Student: The target is threonylcarbamoyl-AMP synthase from a Gammaproteobacteria bacterium.

Target sequence: MSLVSIAEGAEIVRGGGVIAYPTEGCYGLGCNPMDAQSVQRILSIKRRHFSKGLILISDHRKRLEPYFTCLPKATRDEILASWPGPVTWLLPARANIPRLVRGDHQSIALRVSDHPVVRMLCQQANMAIVSTSANRSSQLPHRLQKTVLDEFKNDVDGVVKGRIGQRRTPSVIRNGLDGSTIRS

Starting nanobody sequence: QVQLVESGGGLVQAGGSLRLSCAASGSIFSIYDMGWYRQAPGKQRELVAVILVSGSTSYADSVEGRSTISSDNAKNTVYLQLSSLKPEDTAVYYCNADPMFGAAGADGYEYWGQGTQVTVSS

In silico complex, binder last:
Amino acid sequence: MSLVSIAEGAEIVRGGGVIAYPTEGCYGLGCNPMDAQSVQRILSIKRRHFSKGLILISDHRKRLEPYFTCLPKATRDEILASWPGPVTWLLPARANIPRLVRGDHQSIALRVSDHPVVRMLCQQANMAIVSTSANRSSQLPHRLQKTVLDEFKNDVDGVVKGRIGQRRTPSVIRNGLDGSTIRS
Amino acid sequence: QVQLVESGGGLVQAGGSLRLSCAASGSIFSIYDMGWYRQAPGKQRELVAVILVSGSTSYADSVEGRSTISSDNAKNTVYLQLSSLKPEDTAVYYCNADPMFGAAGADGYEYWGQGTQVTVSS
């Protein structure tokens, strides 16, 4: 396992693999959200119960459209104004969304990122990807490429080259139905 | 900042019951999914039970039918009722508070208590 280019990372995701990749504030773990085996690998790495759900990240709203039924009228303009950016919205999930991704929620957690590596990965893989912090349970998220390589070399299929952004706080999570803040 | 304090552990004979409590600082149960995990000596920490912000609960197979997770938002407390205890349930039990959808982004804000020992004698 080694450092990979963005193009190589996108090929890994398309092929049902798991990558670590830089995001706005830390490295994330990612995969094809519709590939149950790779999602389960991420949940196992994190020791995370599937009922809690996972965030999907993309370069553009269009790649998220397969995952939600609508942008609610009450919040549509606010959602669109917040993306790309550090706001994750809970939107009504389509019926076909795997439980491993949405958890025990009726909603799906979605974000459009302006981070250049994230954008290029999603563009080249032609899909939204799973986004969860690259850490073990009870550890802080890793921000250094070397640490991620050392920690996850046996768990992921590639670590995508790049630098994390400057953000020091997590994305805000908001309810897409009424606009209320769930996590700030 | 969230602080979690577990209590209610101790020594129990097999077949017995215990109620574990987790007191949280502040009014956070409407924002955080809460859970109980355990770690036996030499083993990895494993999920026991989770209660989501929605009130939905899930349990590990090893405790299904023998455990109940519940919350009292007025007291900022989460409970784990364990019954029909077995020696295999011996472990340190940890309370967990996790923002919905976990630590996406910079900070990994999942919180853990210090743990309470449960010992089940045969």
């Amino acid at each position: 396992m080694s450092l990979v280019s963005i193009a190589e990372g996108a090929e890994i995701v398309r092929g049902g693999g798991v990558i670590a990749y830089p995001t706005e504030g830390c490295y994330g773990l990612g995969c094809n959200p519709m590939d149950a085996q790779s999602v389960q690998r991420i949940l196992s790495i994190k020791r995370r119960h599937f009922s809690k759900g996972l965030i999907l990240i993309s370069d553009h709203r269009k790649r998220l459209e397969p995952y939600f039924t609508c942008l609610p009228k009450a919040t549509r303009d606010e959602i669109l104004a917040s993306w790309p950016g550090p706001v994750t919205w809970l939107l009504p999930a389509r019926a076909n969304i795997p439980r491993l991704v949405r958890g025990d929620h009726q909603s799906i957690a979605l974000r459009v990122s302006d981070h250049p590596v994230v954008r290029m990965l999603c563009q080249q893989a032609n899909m939204a990807i799973v986004s969860t912090s690259a850490n073990r349970s009870s550890q802080l998220p890793h921000r250094l490429q070397k640490t991620v390589l050392d920690e996850f070399k046996n768990d992921v299929d590639g670590v995508v080259k790049g630098r994390i952004g400057q953000r020091r706080t997590p994305s805000v999570i908001r309810n897409g139905l009424d606009g209320s803040t769930i996590r700030s | 900042q969230v602080q979690l304090v577990e209590s209610g552990g101790g020594l129990v004979q097999a077949g017995g019951s215990l109620r574990l409590s987790c007191a949280a600082s502040g009014s956070i149960f409407s924002i955080y999914d809460m859970g109980w995990y355990r770690q036996a000596p030499g083993k990895q920490r494993e999920l026991v039970a989770v209660i989501l912000v929605s009130g939905s609960t899930s349990y590990a197979d090893s405790v299904e039918g023998r455990s109940t997770i519940s919350s009292d938002n007025a007291k900022n407390t989460v409970y784990l009722q364990l019954s029909s205890l077995k020696p295999e349930d011996t472990a340190v039990y940890y309370c967990n508070a996790d923002p919905m959808f976990g630590a996406a982004g910079a900070d990994g804000y999942e919180y853990w208590g210090q743990g309470t020992q449960v010992t089940v004698s045969s």

Tutor: All structures here are modeled, so every effect on binding is a prediction rather than a measurement.

Student: Numbering each chain sequentially, what does Ala104Tyr do in the binder's CDR3?

Tutor: Ala104 only grazes the target's Ser131 and Ser133. The change is predicted to impair binding, and the mutant has no reliable placement on the target. There may be too little room for a ring, so the starting design remains the reference.

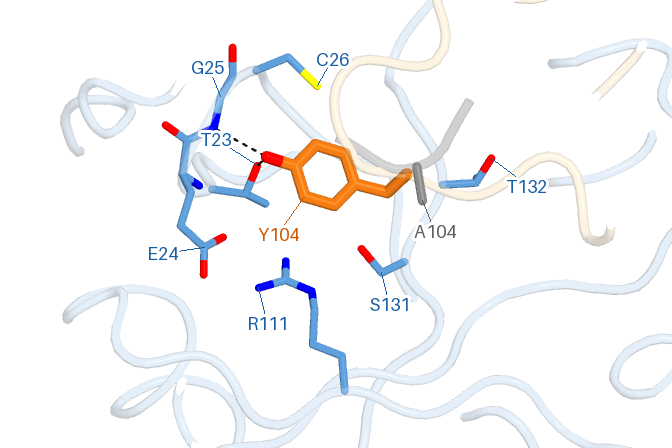
Ala104Tyr near target Thr23, Arg111, Ser131 and Thr132, with the old side chain gray, the new one orange and target residues blue. Throughout, dashed lines are the polar contacts of just the one model drawn; the text follows the consensus of the predictions, so the two can differ.

Student: What about Phe101Gly, in the same loop?

Tutor: Phe101 rests against the target's Gly53, Leu54, Ile55, Leu90, His105 and Ala109. Removing its ring is predicted to improve binding, and this mutant becomes the reference. Gly101 makes only faint contact, but the pose shifts. Binder Gly102 forms a backbone-to-backbone hydrogen bond with target Lys52, binder Pro99 reaches target Ile173, and binder Leu52 trades target Lys52 for His105. Despite its contacts, the ring may have kept the loop from a better fit.

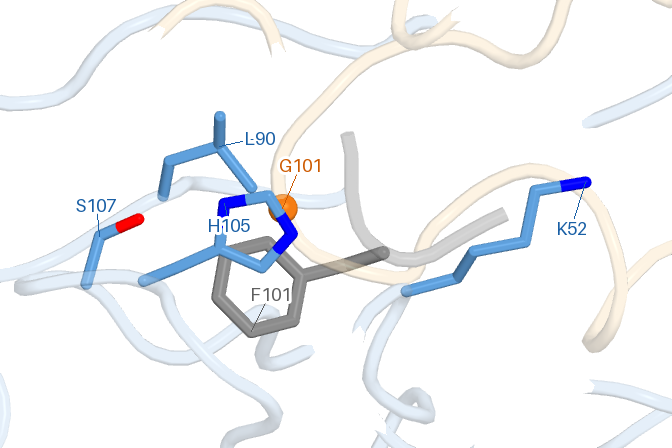
Phe101Gly, with the old binder laid onto the new pose, near target Lys52, Leu90, His105 and Ser107.

Student: And Gly108Ile, also in CDR3?

Tutor: Gly108 hydrogen-bonds through its backbone to target Ser133. Isoleucine is predicted to impair binding, so glycine stays. No trustworthy pose emerges, which leaves the cause uncertain, but a branched side chain may forbid a backbone shape that glycine allows.

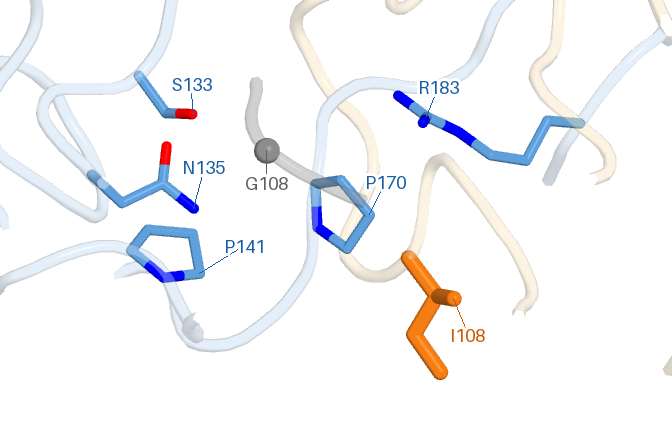
Gly108Ile, laid onto the earlier design's pose, near target Ser133, Asn135, Pro141 and Pro170.

Student: How does Gly105His fare in that loop?

Tutor: The backbone of Gly105 hydrogen-bonds to target Thr132 and to the backbone of target Ser133. This change is predicted to impair binding severely and is dropped. The mutant's position on the target is unresolved. I suspect that a stretch lying so close to a target strand accommodates a side chain poorly.

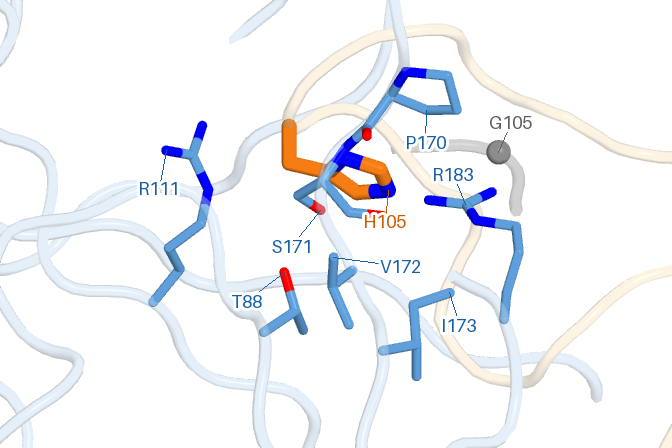
Gly105His, laid onto the earlier design's pose, near target Thr88, Arg111, Ser171 and Ile173.

Student: What happens with Ser58Tyr, over in CDR2?

Tutor: Ser58 just brushes the target's His49, Ser51 and Asp104. Tyrosine is predicted to improve binding and joins the reference. It lies against those same residues and hydrogen-bonds to Asp104. The ring probably fills space that serine leaves empty while carrying a hydroxyl farther out. That seems to outweigh losses in CDR3, where Gly105 lets go of target Thr132 and Asp107 leaves target Pro170.

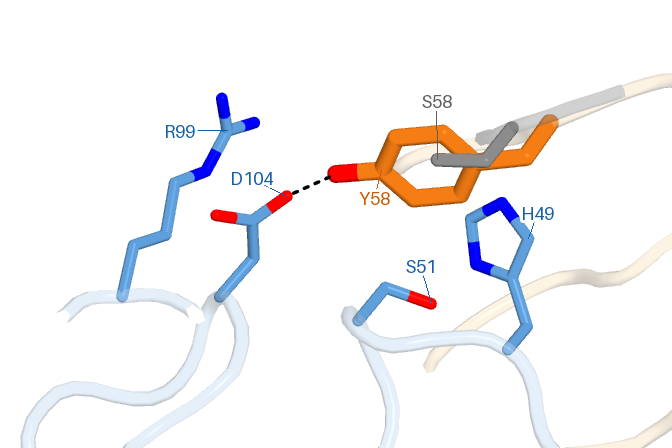
Ser58Tyr beside target His49, Ser51, Arg99 and Asp104.

Student: Back in CDR3, what does Ala104Gly do?

Tutor: In the current reference, Ala104 leans on target Arg183. The change is predicted to improve binding greatly, and it is carried forward. Gly104 itself only skims target Ile173 and Arg183, but binder Gly105 gains backbone hydrogen bonds to target Ser133, and binder Asp107 returns to target Pro170. Some contacts go, including the bond from binder Asn96 to target Lys52. Glycine likely lets the loop settle more closely, which also fits the result with tyrosine here.

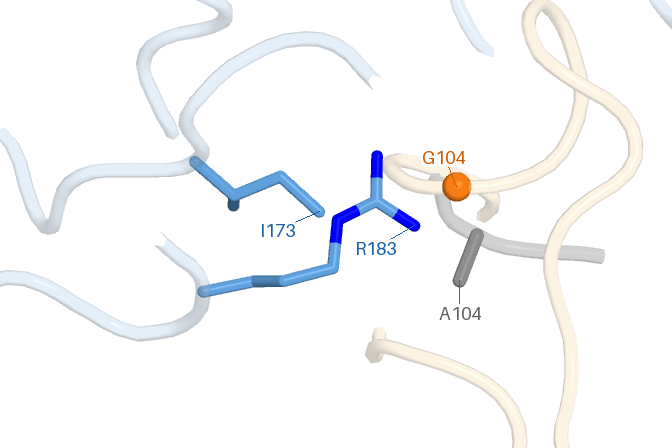
Ala104Gly near target Ile173 and Arg183.

Student: And next door, Ala103Leu?

Tutor: Ala103 sits against target Ile173. Leucine is predicted to impair binding sharply, so alanine is retained. The larger side chain does reach further, adding the target's Ile55, Thr88, Leu90 and Ala109. However, binder Gly105 loses its bond to the backbone of target Ser133, and binder Asp107 loses its bond to the backbone of target Ser171. Filling this mostly hydrophobic patch appears to displace the rest of the loop.

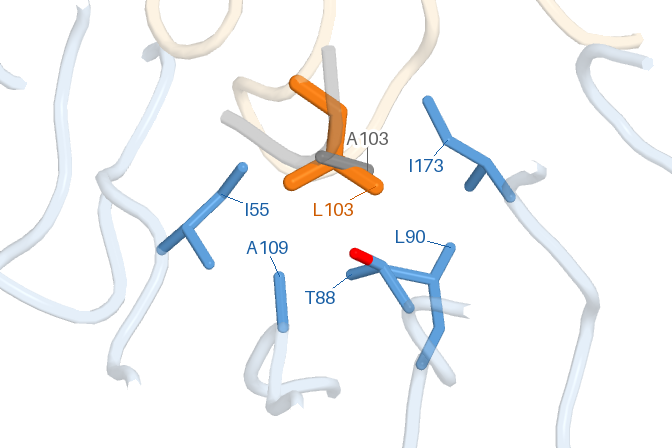
Ala103Leu among target Ile55, Thr88, Leu90, Ala109 and Ile173.

Student: What about Met100Leu together with Ala106Leu, both in CDR3?

Tutor: Met100 contacts target Leu90 and His105, while Ala106 contacts target Ile55 and Ser131. The pair is predicted to impair binding substantially, and neither is kept. Leu100 holds only His105, Leu106 finds no new partners, and binder Gly101 loses a backbone hydrogen bond to target His105. Shorter reach at 100 or crowding at 106 could be responsible, but this mutant cannot separate them.

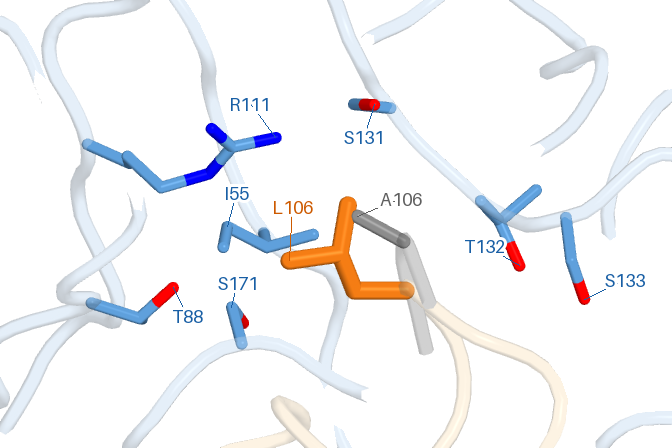
Ala106Leu, one of the paired changes, near target Ile55, Arg111, Ser131 and Thr132.

Student: What if CDR2 takes Tyr58Ser in the present background?

Tutor: Tyr58 lies against target His49 and Ser51 and hydrogen-bonds to target Asp104. Going back to serine is predicted to impair binding, so tyrosine stays. Of those partners, Ser58 keeps only His49. It has a hydroxyl too, but apparently lacks the length to deliver it to Asp104.

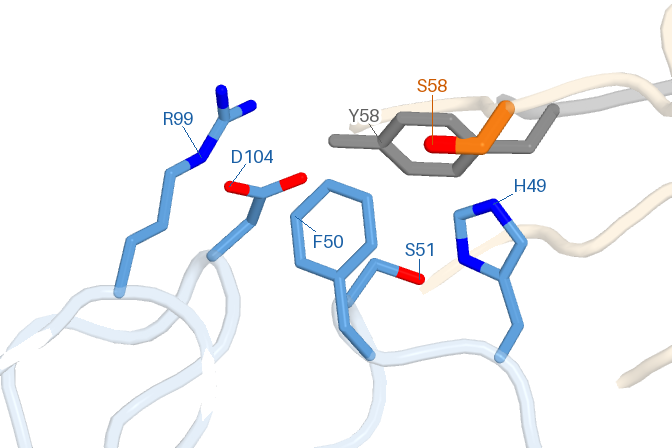
Tyr58Ser near target His49, Ser51 and Asp104.

Student: How about Asp98Tyr, near the start of CDR3?

Tutor: Asp98 forms salt bridges with the target's Arg48 and Lys52. This change is predicted to impair binding heavily, leaving the reference as it is. Tyr98 touches and hydrogen-bonds to Arg48, but both salt bridges disappear, and binder residues 105 to 107 lose contacts as well. A neutral ring is probably a poor substitute for a compact negative charge beside these basic residues.

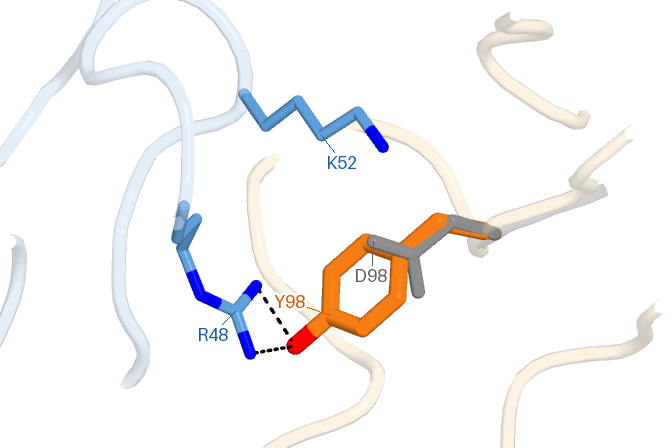
Asp98Tyr beside target Arg48 and Lys52.

Student: And Tyr58Thr in CDR2?

Tutor: Here the starting point is again tyrosine's contact with target His49 and Ser51 and its bond to target Asp104. Threonine is predicted to impair binding markedly and is set aside. It retains only His49, presumably being too short, like serine. Binder Leu52 also leaves target Ser51, and binder Gly101 loses its bond to target His105, which may explain why the cost exceeds serine's.

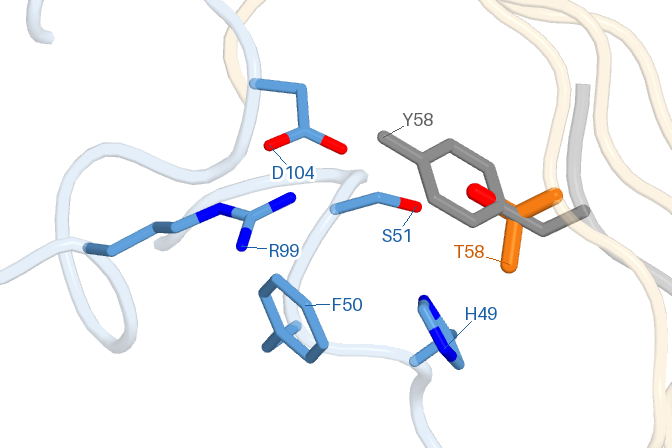
Tyr58Thr near target His49, Ser51 and Asp104.

Student: What does Tyr109Leu do in CDR3?

Tutor: Tyr109 rests on target Pro170, and its backbone hydrogen-bonds to target Arg183. The mutant is predicted to impair binding and is not adopted. Leucine preserves both interactions and adds contact with Arg183, so the contacts don't explain the result. Aromatic rings often sit well against proline, but that is only a guess here.

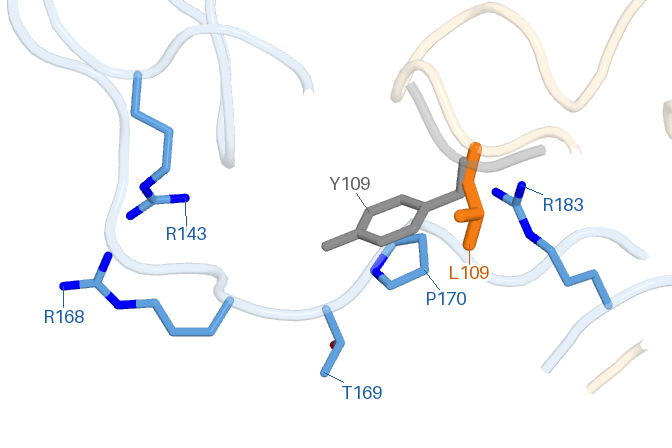
Tyr109Leu near target Arg168, Thr169, Pro170 and Arg183.

Student: What about combining Tyr58Leu in CDR2 with Asp107Glu in CDR3?

Tutor: Tyr58 engages target His49, Ser51 and Asp104. Asp107 touches target Pro170, hydrogen-bonds to the side chain and backbone of target Ser171, and forms a salt bridge with target Arg183. Together the changes are predicted to impair binding badly, so both are discarded. Leu58 touches only Asp104, with no hydrogen bond. Glu107 keeps the bonds and salt bridge but moves from Pro170 toward target Ile55 and Ser133. Given the other mutants at 58, losing tyrosine plausibly contributes, while glutamate's own effect is unknown.

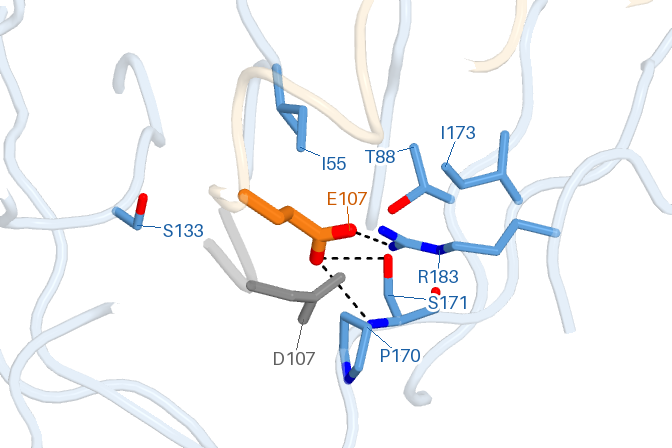
Asp107Glu, one of the paired changes, near target Ile55, Ser133, Pro170, Ser171 and Arg183.

Student: How does Asp98His do in CDR3?

Tutor: It replaces the aspartate that pairs with target Arg48 and Lys52. Histidine is predicted to impair binding strongly, and no dependable pose is found, so aspartate stays. Like tyrosine, it adds a ring and removes the negative charge, either of which could be costly here.

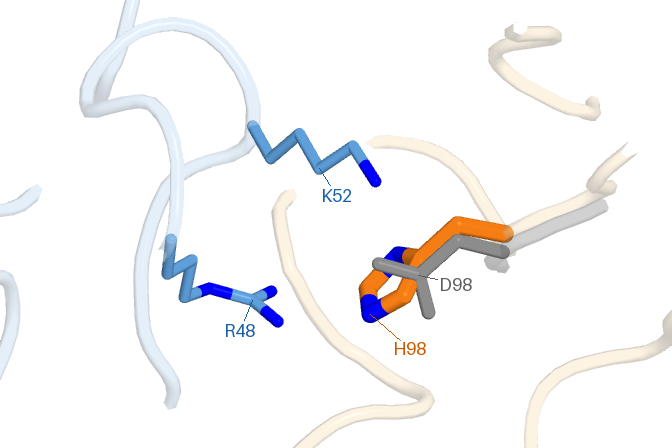
Asp98His beside target Arg48 and Lys52.

Student: And Ala106Thr on its own?

Tutor: Ala106 nestles against target Ile55 and Ser131. Threonine is predicted to impair binding by a wide margin and is not kept. It holds Ile55 and gains a hydrogen bond to target Arg183, but loses Ser131, while binder Arg45 slips off target Ser138. Its polar, branched side chain may fit this spot badly, though the contacts hardly account for so large a drop.

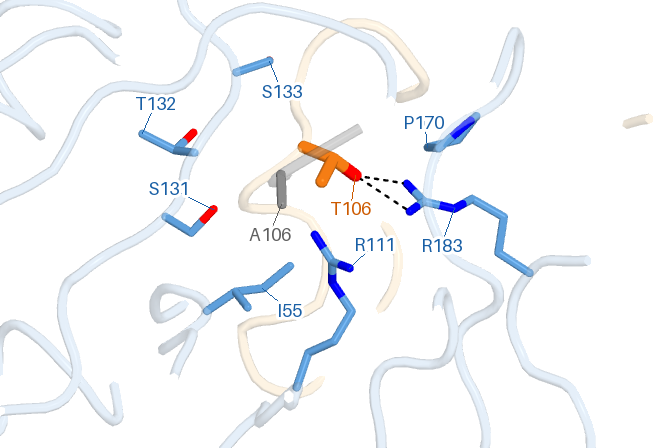
Ala106Thr near target Ile55, Ser131, Thr132 and Arg183.

Student: What about its neighbor, with Gly105Trp?

Tutor: Gly105 now uses its backbone to hydrogen-bond with target Ser133. The change is predicted to impair binding severely, so glycine remains. Trp105 keeps those bonds and adds the target's Gly25, Thr169 and Pro170, while only the contact of binder Arg45 with target Ser138 is lost. That gives no clear explanation. Taken with histidine, it suggests that a bulky residue here strains the loop.

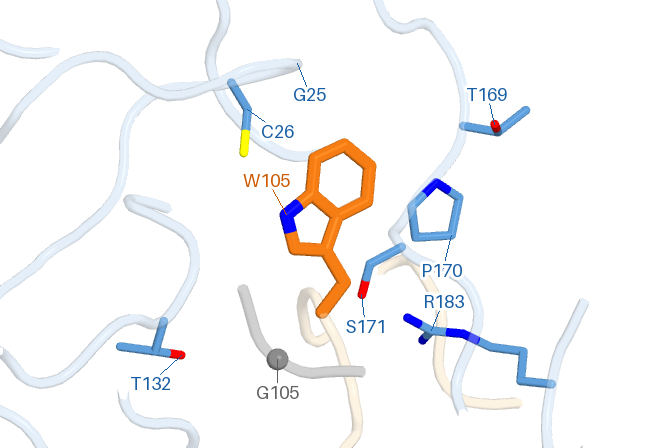
Gly105Trp near target Gly25, Thr169 and Pro170.

Student: What happens with Asn96Thr and Ala106Pro together in CDR3?

Tutor: Asn96 has only a glancing contact with target Lys52, and Ala106 meets target Ile55 and Ser131. The pair is predicted to improve binding, making this mutant the reference. Thr96 has no lasting target contact, while Pro106 fits against target Thr23, Ser131 and Thr132. In the framework, binder Tyr37 switches its hydrogen bond from target Lys52 to the backbone of Arg47. Binder Val50 gains target His49 and Lys52, and binder Gly105 loses a bond to target Ser133. Proline may fix the loop's shape in a way leucine and threonine cannot, but neither change can be credited alone.

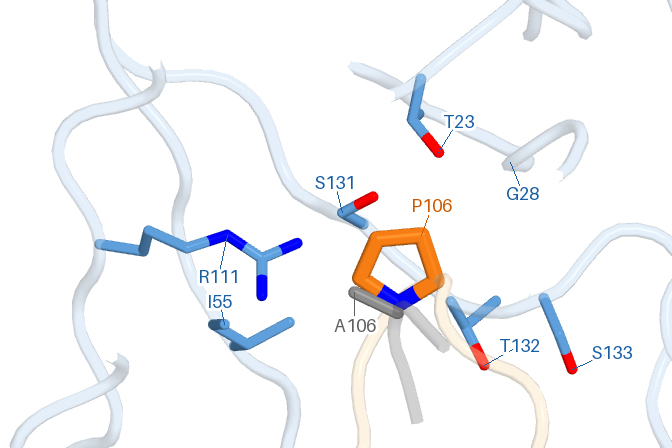
Ala106Pro, one of the paired changes, near target Thr23, Ile55, Ser131 and Thr132.

Student: Which design comes out best overall?

Tutor: The one carrying Ser58Tyr, Asn96Thr, Phe101Gly, Ala104Gly and Ala106Pro. It is predicted to bind far better than the starting nanobody, and its interface is modeled with confidence.

Its sequence is: QVQLVESGGGLVQAGGSLRLSCAASGSIFSIYDMGWYRQAPGKQRELVAVILVSGSTYYADSVEGRSTISSDNAKNTVYLQLSSLKPEDTAVYYCTADPMGGAGGPDGYEYWGQGTQVTVSS

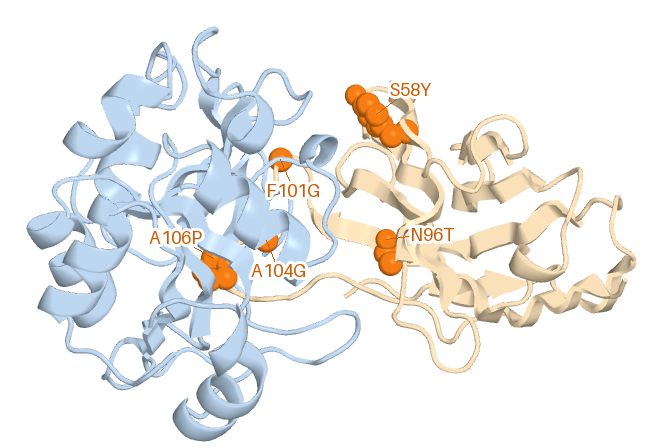
The whole final complex, with the target pale blue, the binder pale orange and side chains that differ from the start as orange spheres.

Student: So what does this target want from a binder?

Tutor: The predictions favor a compact CDR3 that lies close to the target. That means glycine at binder positions 101, 104, 105 and 108, and alanine at 103 against target Ile173. The backbones of Gly101 and Gly102 then bond to that of target Lys52. Proline at 106 suits the target's Thr23, Ser131 and Thr132, at least when accompanied by Thr96.

Acidic side chains flank that stretch, with binder Asp98 facing target Arg48, and binder Asp107 engaging target Arg111, Ser171 and Arg183. Binder Met100 covers target Leu90 and His105, and tyrosine is preferred to leucine at 109, against target Pro170.

In CDR2, the predictions favor tyrosine at 58, long enough to span target His49 and Ser51 and hydrogen-bond to Asp104. Binder Val50 and Leu52 add contact around target Lys52. Asp33 in CDR1 bonds to target His105, and framework residues Tyr37, Gln44, Arg45, Leu47 and Trp112 meet the target's loops around Arg47 and Ser138, though none of these supporting positions is tested by a change.

The predictions disfavor shortening residue 58, replacing the acid at 98 with a ring, and adding bulk to the middle of CDR3, even when the larger side chain touches more of the target.